The target is a bacterial MIP18 family-like domain-containing protein, with the sequence: MSETLEMKPASEEELREALYDVVDPELGIDVVNLGLIYGIHIDDSNVATIDMTLTSAACPLTDVIEDQAKSATDGLVSELRINWVWMPPWGPDKITDDGREQLRALGFNV

The starting binder is a nanobody (VHH) of 122 residues: QVQLQESGGGLVQAGGSLRLSCAASGTTSSIYAEGWYRQAPGKERELVAGIVLGVLTKYADSVKGRFTISRDNAKNTVYLQMNSLKPEDTAVYYCAVKRLSGDRPGEVERYWGQGTQVTVSS

Co-folded model of the target and the binder:
Amino acid sequence: MSETLEMKPASEEELREALYDVVDPELGIDVVNLGLIYGIHIDDSNVATIDMTLTSAACPLTDVIEDQAKSATDGLVSELRINWVWMPPWGPDKITDDGREQLRALGFNV
Amino acid sequence: QVQLQESGGGLVQAGGSLRLSCAASGTTSSIYAEGWYRQAPGKERELVAGIVLGVLTKYADSVKGRFTISRDNAKNTVYLQMNSLKPEDTAVYYCAVKRLSGDRPGEVERYWGQGTQVTVSS
Repeated sequence: MSETLEMKPASEEELREALYDVVDPELGIDVVNLGLIYGIHIDDSNVATIDMTLTSAACPLTDVIEDQAKSATDGLVSELRINWVWMPPWGPDKITDDGREQLRALGFNV
Repeated sequence: QVQLQESGGGLVQAGGSLRLSCAASGTTSSIYAEGWYRQAPGKERELVAGIVLGVLTKYADSVKGRFTISRDNAKNTVYLQMNSLKPEDTAVYYCAVKRLSGDRPGEVERYWGQGTQVTVSS
């Protein structure tokens, strides 16, 4: 019995898992653990839009993060788009427990 | 190109305070990380304090609780407030910034200030 050949859109969980490979280049910590992902959306054409934030001081990093995200999701989606959002403002309270452990190991007071 | 202008160093007695400033000029819109380093004679240059994402700070263990790094985003100026100074804090202090290269995509460029001497007498 052959497998169904229908191609399904990537799931939110598959995309979130791939985003663990997208890191802040100074910290080496992923955007998921830094709390930078505000939303993940996949349409019927398998186009993914990631609602992502940064601080205004980190704005120069947007291109680097977009390039990493496109590479990390290559083969999962037909297109990756980043929708940069600034509300609600990002703060250290959005960092996950694992992200805090990684930052503490690097000497940050979080 | 980025130019860094440091100020605020000098001679101070133990227990005193100094505030270092580092004003960045030039192509500053691509600066994403700033820090203060120091080098005492015969020692390797070490990170004293850093700031990332404009809000996350870190400090060398030897200065925690005494030094505070801060940034004025509008002026592209980073500060180091040094309180409760000790003779072992004597060093040349260097400001450093990182920016993304405009000429070689994806490459990081680091720029250093000229250094400012901090001397703490006992």

The site lies mostly on target loops. It includes the acidic Asp24 and Glu26, a stretch from Thr55 to the helical Leu61 and Val64, and a hydrophobic group that includes Leu27, Trp90, Pro92, Leu103 and Phe108. The nanobody meets it with its three complementarity-determining loops, CDR1 to CDR3. Residues are numbered sequentially along each chain, without an antibody numbering scheme.

All structures and outcomes here are computed predictions, and none has been checked by experiment. Each round mutates the best design so far, called the baseline, and is compared with it.

Round 1 changes Leu53 to Met and Lys58 to Arg, both in CDR2, and is predicted to strengthen binding. Met53 keeps the backbone hydrogen bond to target Thr55 and adds packing against target Thr55, Ala58 and Trp90. Arg58, like the lysine, hydrogen-bonds to the backbone of target Leu106 and lies against target Phe108, but it also touches target Gly107 and forms a salt bridge with target Glu26. Its broad guanidinium group probably lets it serve the backbone and the carboxylate at once. The two contributions cannot be separated, and both mutations enter the baseline.

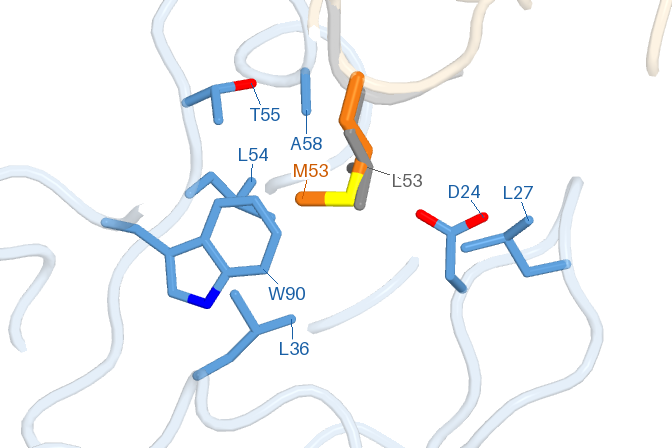
Leu53 to Met is shown near target Thr55, Ala58 and Trp90, with the old side chain in gray, the new one in orange and target residues in blue. Here and below, any dashes link polar atoms that lie close in one sampled model; only those that persist from model to model count as bonds in the text.

Round 2 combines Arg58 to Phe with Lys98 to His in CDR3, and scores far below the baseline. Both original side chains form salt bridges with target Glu26, and the variant has no reliably modelled pose. Phenylalanine is uncharged and histidine is mostly neutral, so the likely cost is the loss of positive partners for that glutamate.

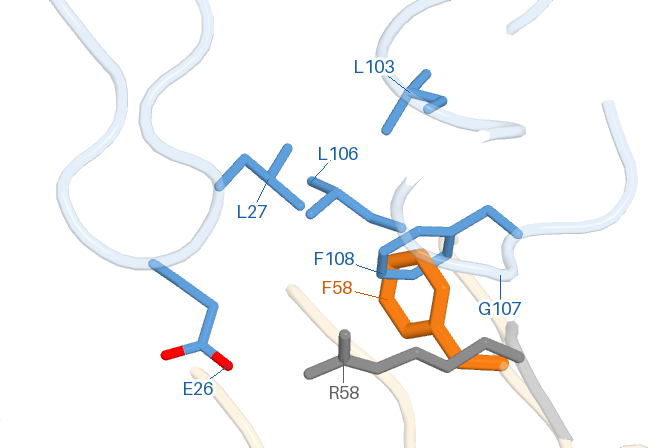
Arg58 to Phe is laid onto the earlier design's pose, near target Glu26, Leu106 and Phe108.

In round 3, Met53 to Leu is paired with Lys98 to Arg, and predicted affinity falls sharply. The reversion removes the methionine that lay against target Thr55, Ala58 and Trp90, and the new contacts are uncertain. Since the starting design forms an interface with Leu53, suspicion also falls on Arg98, which keeps the charge but may fit less well than lysine beside target Glu26.

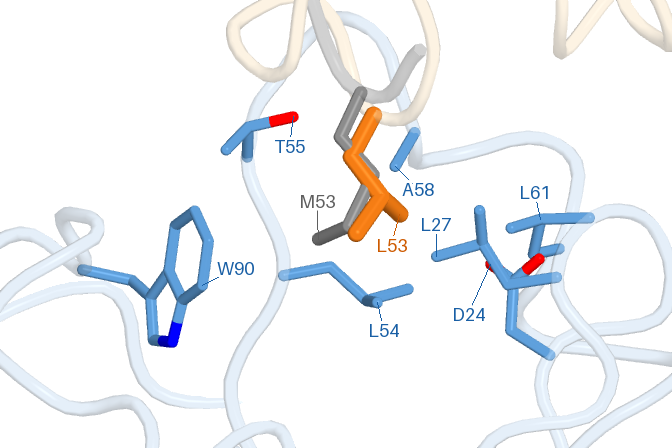
Met53 to Leu is shown with target Thr55, Ala58 and Trp90.

With Ser30 to Ala in CDR1 and Arg58 to Ile, in round 4, the modelled interface deteriorates greatly. Ser30 only grazes target Pro60, whereas Arg58 links target Glu26 to the backbone of target Leu106. No dependable pose emerges. An isoleucine side chain can make neither polar interaction, which makes it the more plausible cause.

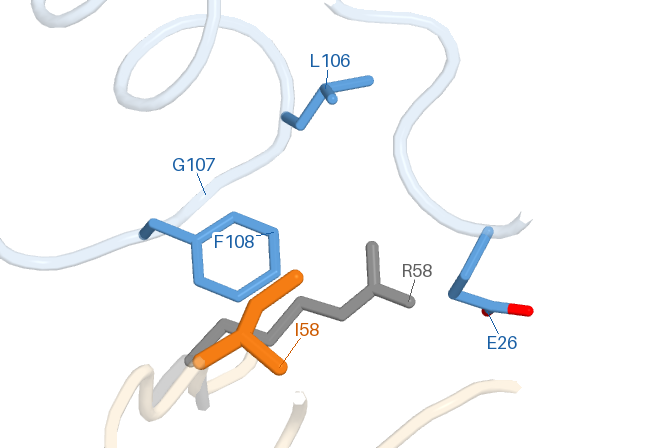
Arg58 to Ile appears beside target Glu26, Leu106, Gly107 and Phe108.

Round 5 introduces Val55 to Thr and Arg58 to Tyr in CDR2, a pair predicted to weaken binding severely. The variant cannot be placed with confidence. Threonine puts a hydroxyl where the binder's valine rested on target Trp90, and tyrosine, although it can donate a hydrogen bond, offers target Glu26 no positive charge. Either change could contribute.

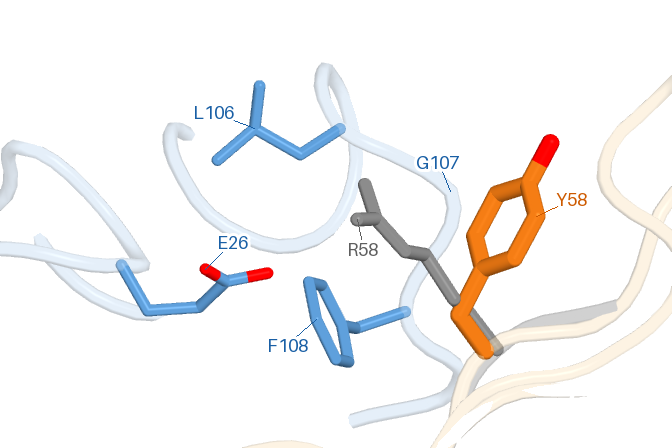
Arg58 to Tyr is superimposed on the earlier design's pose, with target Glu26, Leu106 and Phe108.

Round 6 changes Tyr32 to Arg in CDR1 and Leu56 to Ile in CDR2, and the variant scores far below the baseline. Tyr32 had contacted target Glu26 and Leu61, while Leu56 sat among target Trp90, Pro92, Leu103 and Phe108. The new arrangement is unresolved. Arginine gives up an aromatic face, and isoleucine branches closer to the backbone than leucine, so packing may suffer at both positions.

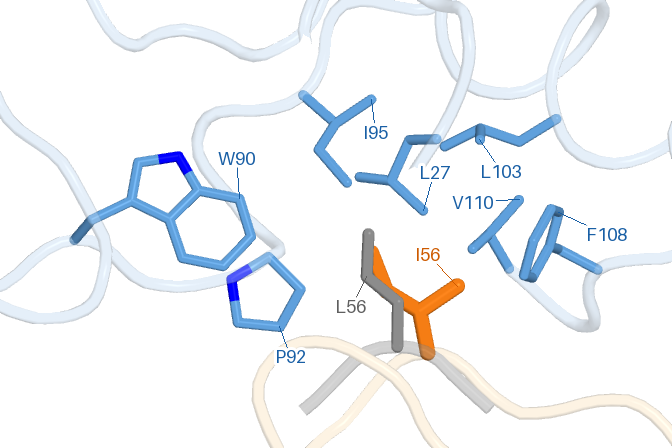
Leu56 to Ile is drawn among target Trp90, Pro92, Leu103 and Phe108.

Val52 to Ile, the only mutation in round 7, is predicted to diminish binding. This CDR2 valine fits against target Glu26, Leu27 and Phe108, and the isoleucine variant yields no trustworthy pose. Because the change adds just a methylene group and keeps the hydrophobic character, the result suggests little spare room here.

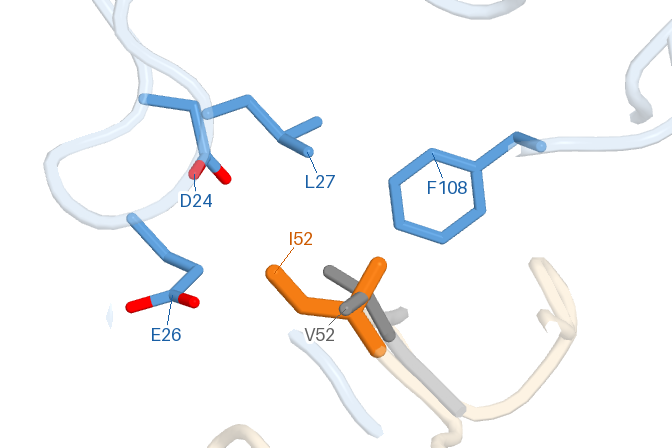
Val52 to Ile is shown against target Asp24, Glu26, Leu27 and Phe108.

Round 8 makes two CDR1 mutations, Ser29 to Asp and Ala33 to Met, and predicted affinity falls. Residue 29 still only brushes target Pro60, and Met33 touches target Glu26 as the alanine did. Elsewhere, binder Met53 trades target Ala58 for Leu36, and binder Arg58 loses its salt bridge to target Glu26. The larger side chain at position 33 may disturb the pairing around that glutamate, although an effect of the new aspartate cannot be excluded.

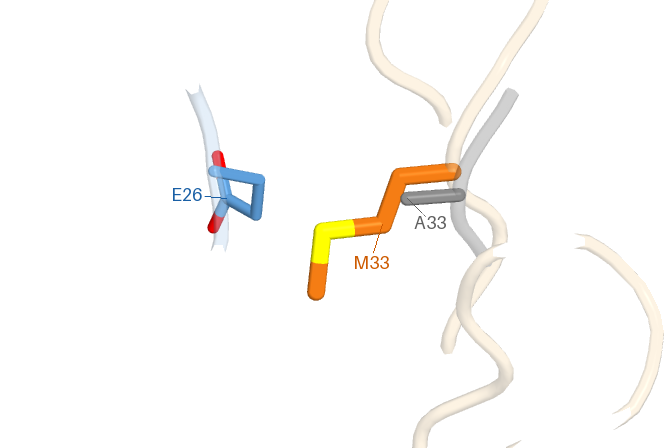
Ala33 to Met is shown next to target Glu26.

In round 9, Ser30 to Asp and Leu100 to Lys together score below the baseline. Leu100, in CDR3, makes hydrophobic contact with target Leu61 and Val64, while Ser30 sits at the margin near target Pro60. The variant's contacts are uncertain, but placing a charge against those aliphatic helix residues is a plausible penalty.

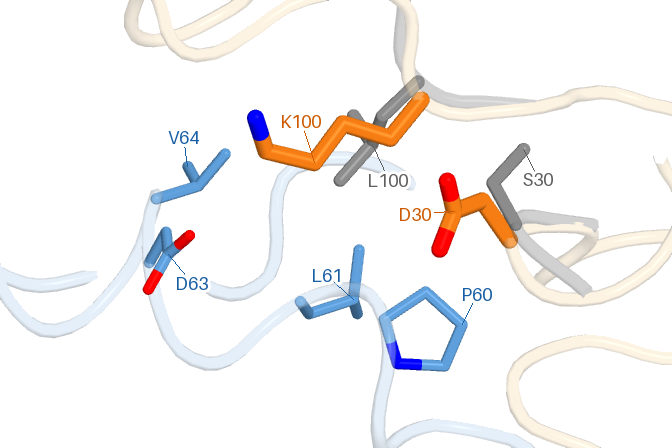
Leu100 to Lys and Ser30 to Asp are laid onto the earlier design's pose, with target Pro60, Leu61, Asp63 and Val64.

Round 10 pairs Arg58 to Trp with Gly106 to Val in CDR3, and is predicted to weaken binding greatly. The binder's Gly106 has no persistent target contact, though a valine could restrict the shape of its loop. Tryptophan brings bulk without the charge that paired with target Glu26. No reliable pose is found, and the round 1 design remains the baseline.

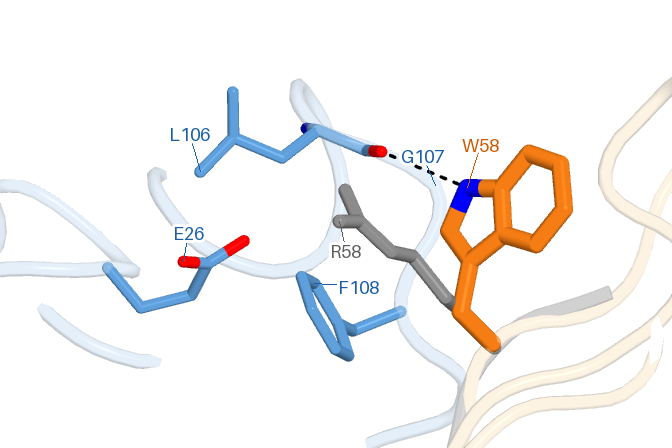
Arg58 to Trp is drawn with target Glu26, Leu106, Gly107 and Phe108.

Round 11 changes Tyr32 to Trp and Leu56 to Phe, and the modelled interface improves. Trp32 retains the contacts with target Glu26 and Leu61, adds target Pro25 and forms a hydrogen bond to target Asp24, presumably through its indole NH. Phe56 keeps target Trp90, Leu103 and Phe108, gives up Pro92 and reaches Leu27, Leu34 and Ile95, which suggests that the ring fills this hydrophobic pocket more completely.

Nearby, binder Met53 exchanges target Trp90 for Leu36, binder Val55 meets target Thr55, and the binder's framework Arg71 meets target Ala57. Both mutations are carried forward, and this round does not divide the credit between them.

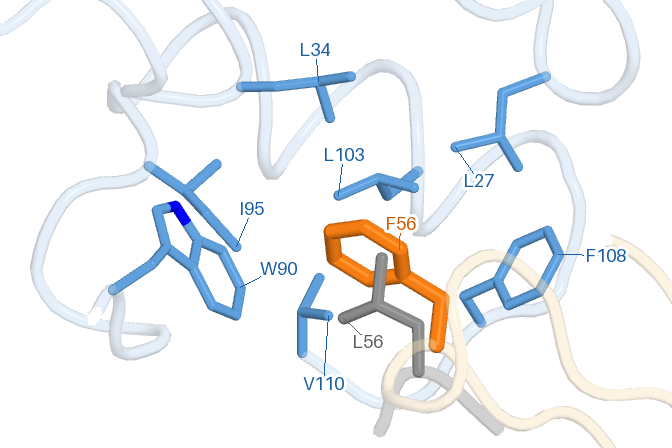
Leu56 to Phe is shown among target Leu27, Leu34, Trp90, Ile95, Leu103 and Phe108.

In round 12, with Ser29 to Arg and Arg58 to Ile, predicted affinity falls steeply. Ser29 has only a glancing contact with target Pro60, while replacing Arg58 removes the side chain that bonds to target Glu26 and Leu106. The pose is uncertain, as in round 4. A similar loss with a different accompanying mutation points to Ile58 as the common cause.

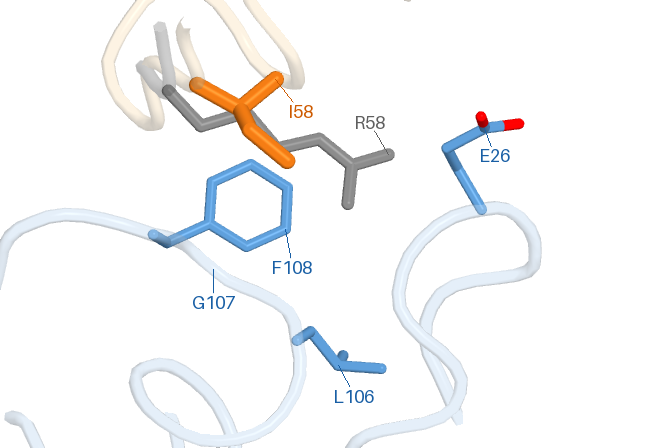
Arg58 to Ile is shown near target Glu26, Leu106, Gly107 and Phe108.

Round 13, Arg104 to Ser in CDR3, leaves predicted affinity essentially unchanged. Neither side chain holds a lasting contact with the target, so this arginine appears to contribute little to the interface. The baseline keeps Arg104.

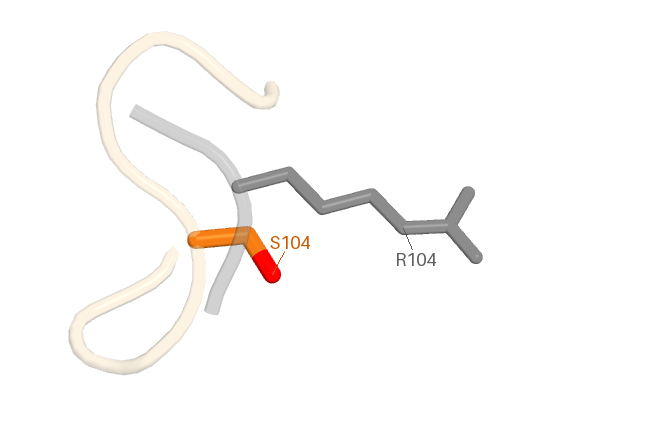
Arg104 to Ser is shown with no target residue close enough to be drawn.

Round 14 tests Ala33 to Lys alone, which is predicted to diminish binding drastically. The alanine lies against target Glu26, so a lysine might seem well placed for a salt bridge, yet the variant has no dependable pose. Together with the methionine of round 8, this suggests that the position has too little space for a long side chain, even one of complementary charge.

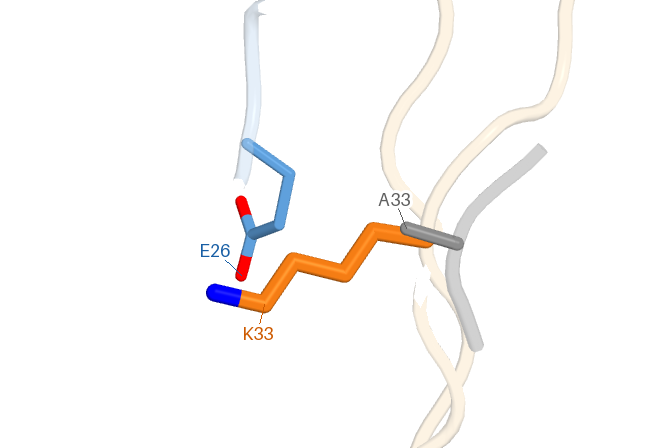
Ala33 to Lys is overlaid on the earlier design's pose, beside target Glu26.

Round 15 tests Ser29 to Phe alone, and it scores above the baseline. Like the serine, Phe29 hardly reaches target Pro60, and the contact changes occur elsewhere. Binder Trp32 gains target Pro60, binder Met53 shifts its packing toward target Asp24 and Thr55 and away from Leu36 and Ala58, and binder Arg71 leaves target Ala57. The residue's own contacts do not explain the gain, which may reflect an adjustment in how the loops sit. Phe29 joins the baseline.

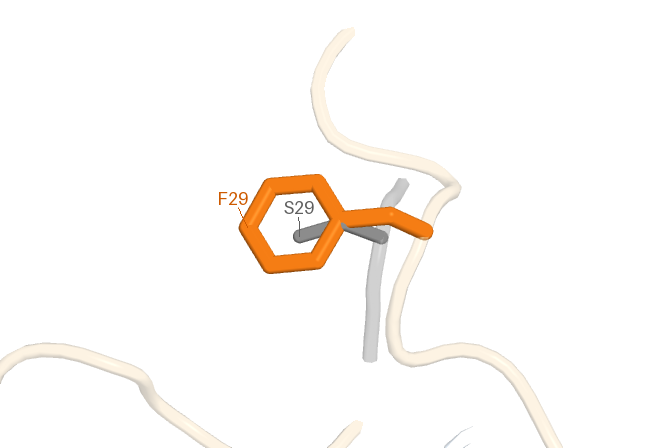
Ser29 to Phe appears alone, with no target residue near enough to be drawn.

Ser30 to Gly and Val55 to Phe, made together in round 16, are predicted to boost binding. The binder's Phe55 keeps the valine's contacts with target Thr55 and Trp90 and extends to target Pro92, while its neighbor Phe56 gains target Val110. Aromatic rings generally pack well against tryptophan and proline, which offers a reasonable explanation. Gly30 remains marginal at target Pro60 but could help through backbone flexibility, and both mutations are kept.

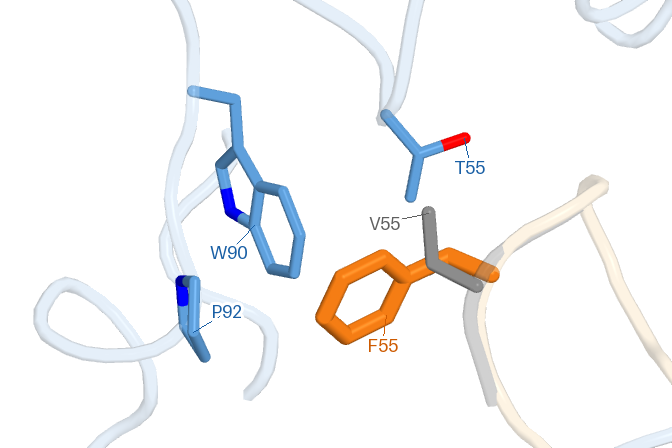
Val55 to Phe is shown against target Thr55, Trp90 and Pro92.

Round 17 changes Val52 to Asp and Thr57 to Met in CDR2, and the modelled interface deteriorates severely. The variant's placement is unreliable. Aspartate would put a negative charge next to target Glu26 and against the nonpolar target Leu27 and Phe108, a likely mismatch in both respects. Thr57 forms a backbone-to-backbone hydrogen bond with target Asn109, which methionine could in principle retain, so Asp52 is the stronger suspect.

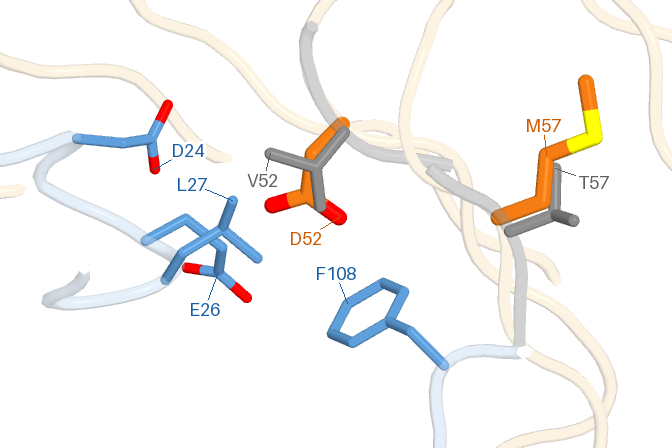
Val52 to Asp and Thr57 to Met are laid onto the earlier design's pose, with target Asp24, Glu26, Leu27 and Phe108.

Round 18 returns Trp32 to Tyr, and predicted affinity falls sharply. Tyrosine touches the same target residues, Pro25, Glu26, Pro60 and Leu61, but the hydrogen bond to target Asp24 disappears. This single mutation isolates the value of Trp32 in the current baseline. The indole probably presents its donor at a position that the tyrosine hydroxyl cannot match.

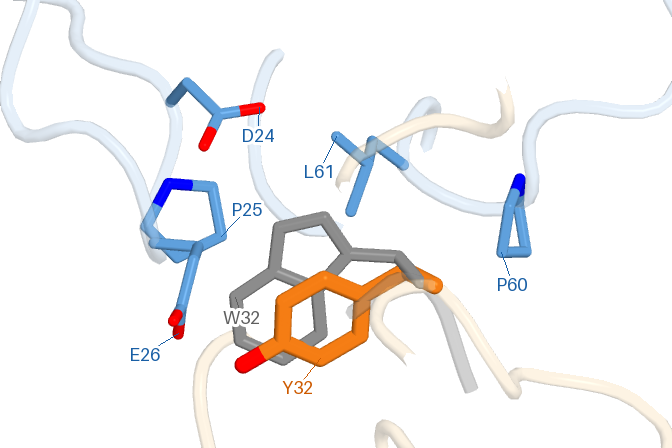
Trp32 to Tyr is drawn with target Asp24, Pro25, Glu26, Pro60 and Leu61.

Round 19 combines Phe55 to Arg with Arg58 to Asn, and scores far below the baseline. No credible pose is obtained. Arg55 replaces the ring that rested on target Trp90 and Pro92 with a charged group, while Asn58 is neutral and probably too short to span target Glu26 and Leu106. Preserving the net charge of CDR2 is evidently not enough.

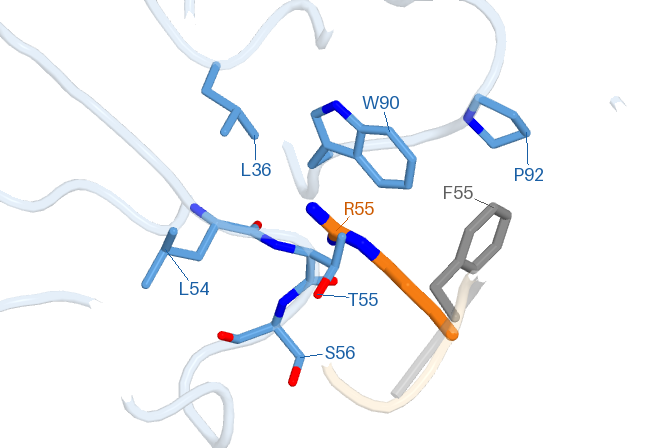
Phe55 to Arg is superimposed on the earlier design's pose, near target Thr55, Trp90 and Pro92.

The best design overall is the one from round 16, which carries Ser29 to Phe, Ser30 to Gly, Tyr32 to Trp, Leu53 to Met, Val55 to Phe, Leu56 to Phe and Lys58 to Arg. It scores far above the starting nanobody, and its interface is modelled with confidence.

Its sequence is: QVQLQESGGGLVQAGGSLRLSCAASGTTFGIWAEGWYRQAPGKERELVAGIVMGFFTRYADSVKGRFTISRDNAKNTVYLQMNSLKPEDTAVYYCAVKRLSGDRPGEVERYWGQGTQVTVSS

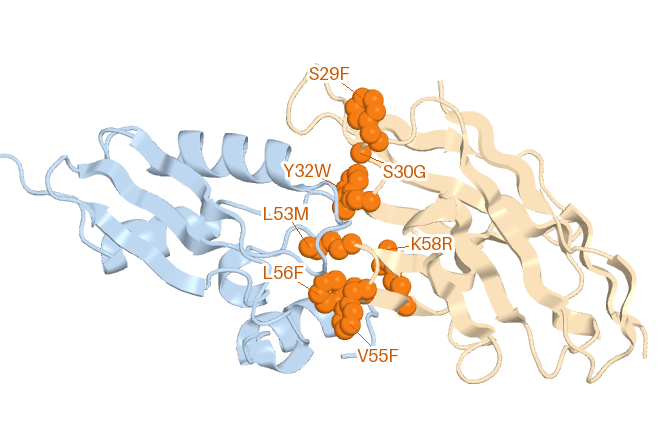
The whole final complex is shown with the target in pale blue, the binder in pale orange and the side chains that differ from the start as orange spheres.

Against this target, the predictions favor a binder that combines specific partners for the acidic loop with aromatic packing beside it. Binder Arg58 and Lys98 both pair with target Glu26, and Arg58 also bonds to the backbone of target Leu106. Every variant that replaces either one scores far lower, although each also carries a second mutation. Binder Trp32, which hydrogen-bonds to target Asp24 and lies against the nearby prolines, has direct support from its reversion.

In CDR2, the favored designs place Phe56 in the pocket lined by target Leu27, Ile95, Leu103 and Phe108, Phe55 against target Trp90 and Pro92, and Met53 along target Thr55, though each of these arrives as part of a pair. Backbone hydrogen bonds from binder positions 53 and 57 and the contact of Leu100 with target Val64 add to the interface. Phe29 is also favored, apparently indirectly.

The predictions argue for keeping the binder's Ala33 and Val52 small and nonpolar, and against adding charge at positions 52, 55 or 100, which face hydrophobic target residues. Even conservative changes need caution, since Val52 to Ile and Trp32 to Tyr each lower predicted affinity on their own.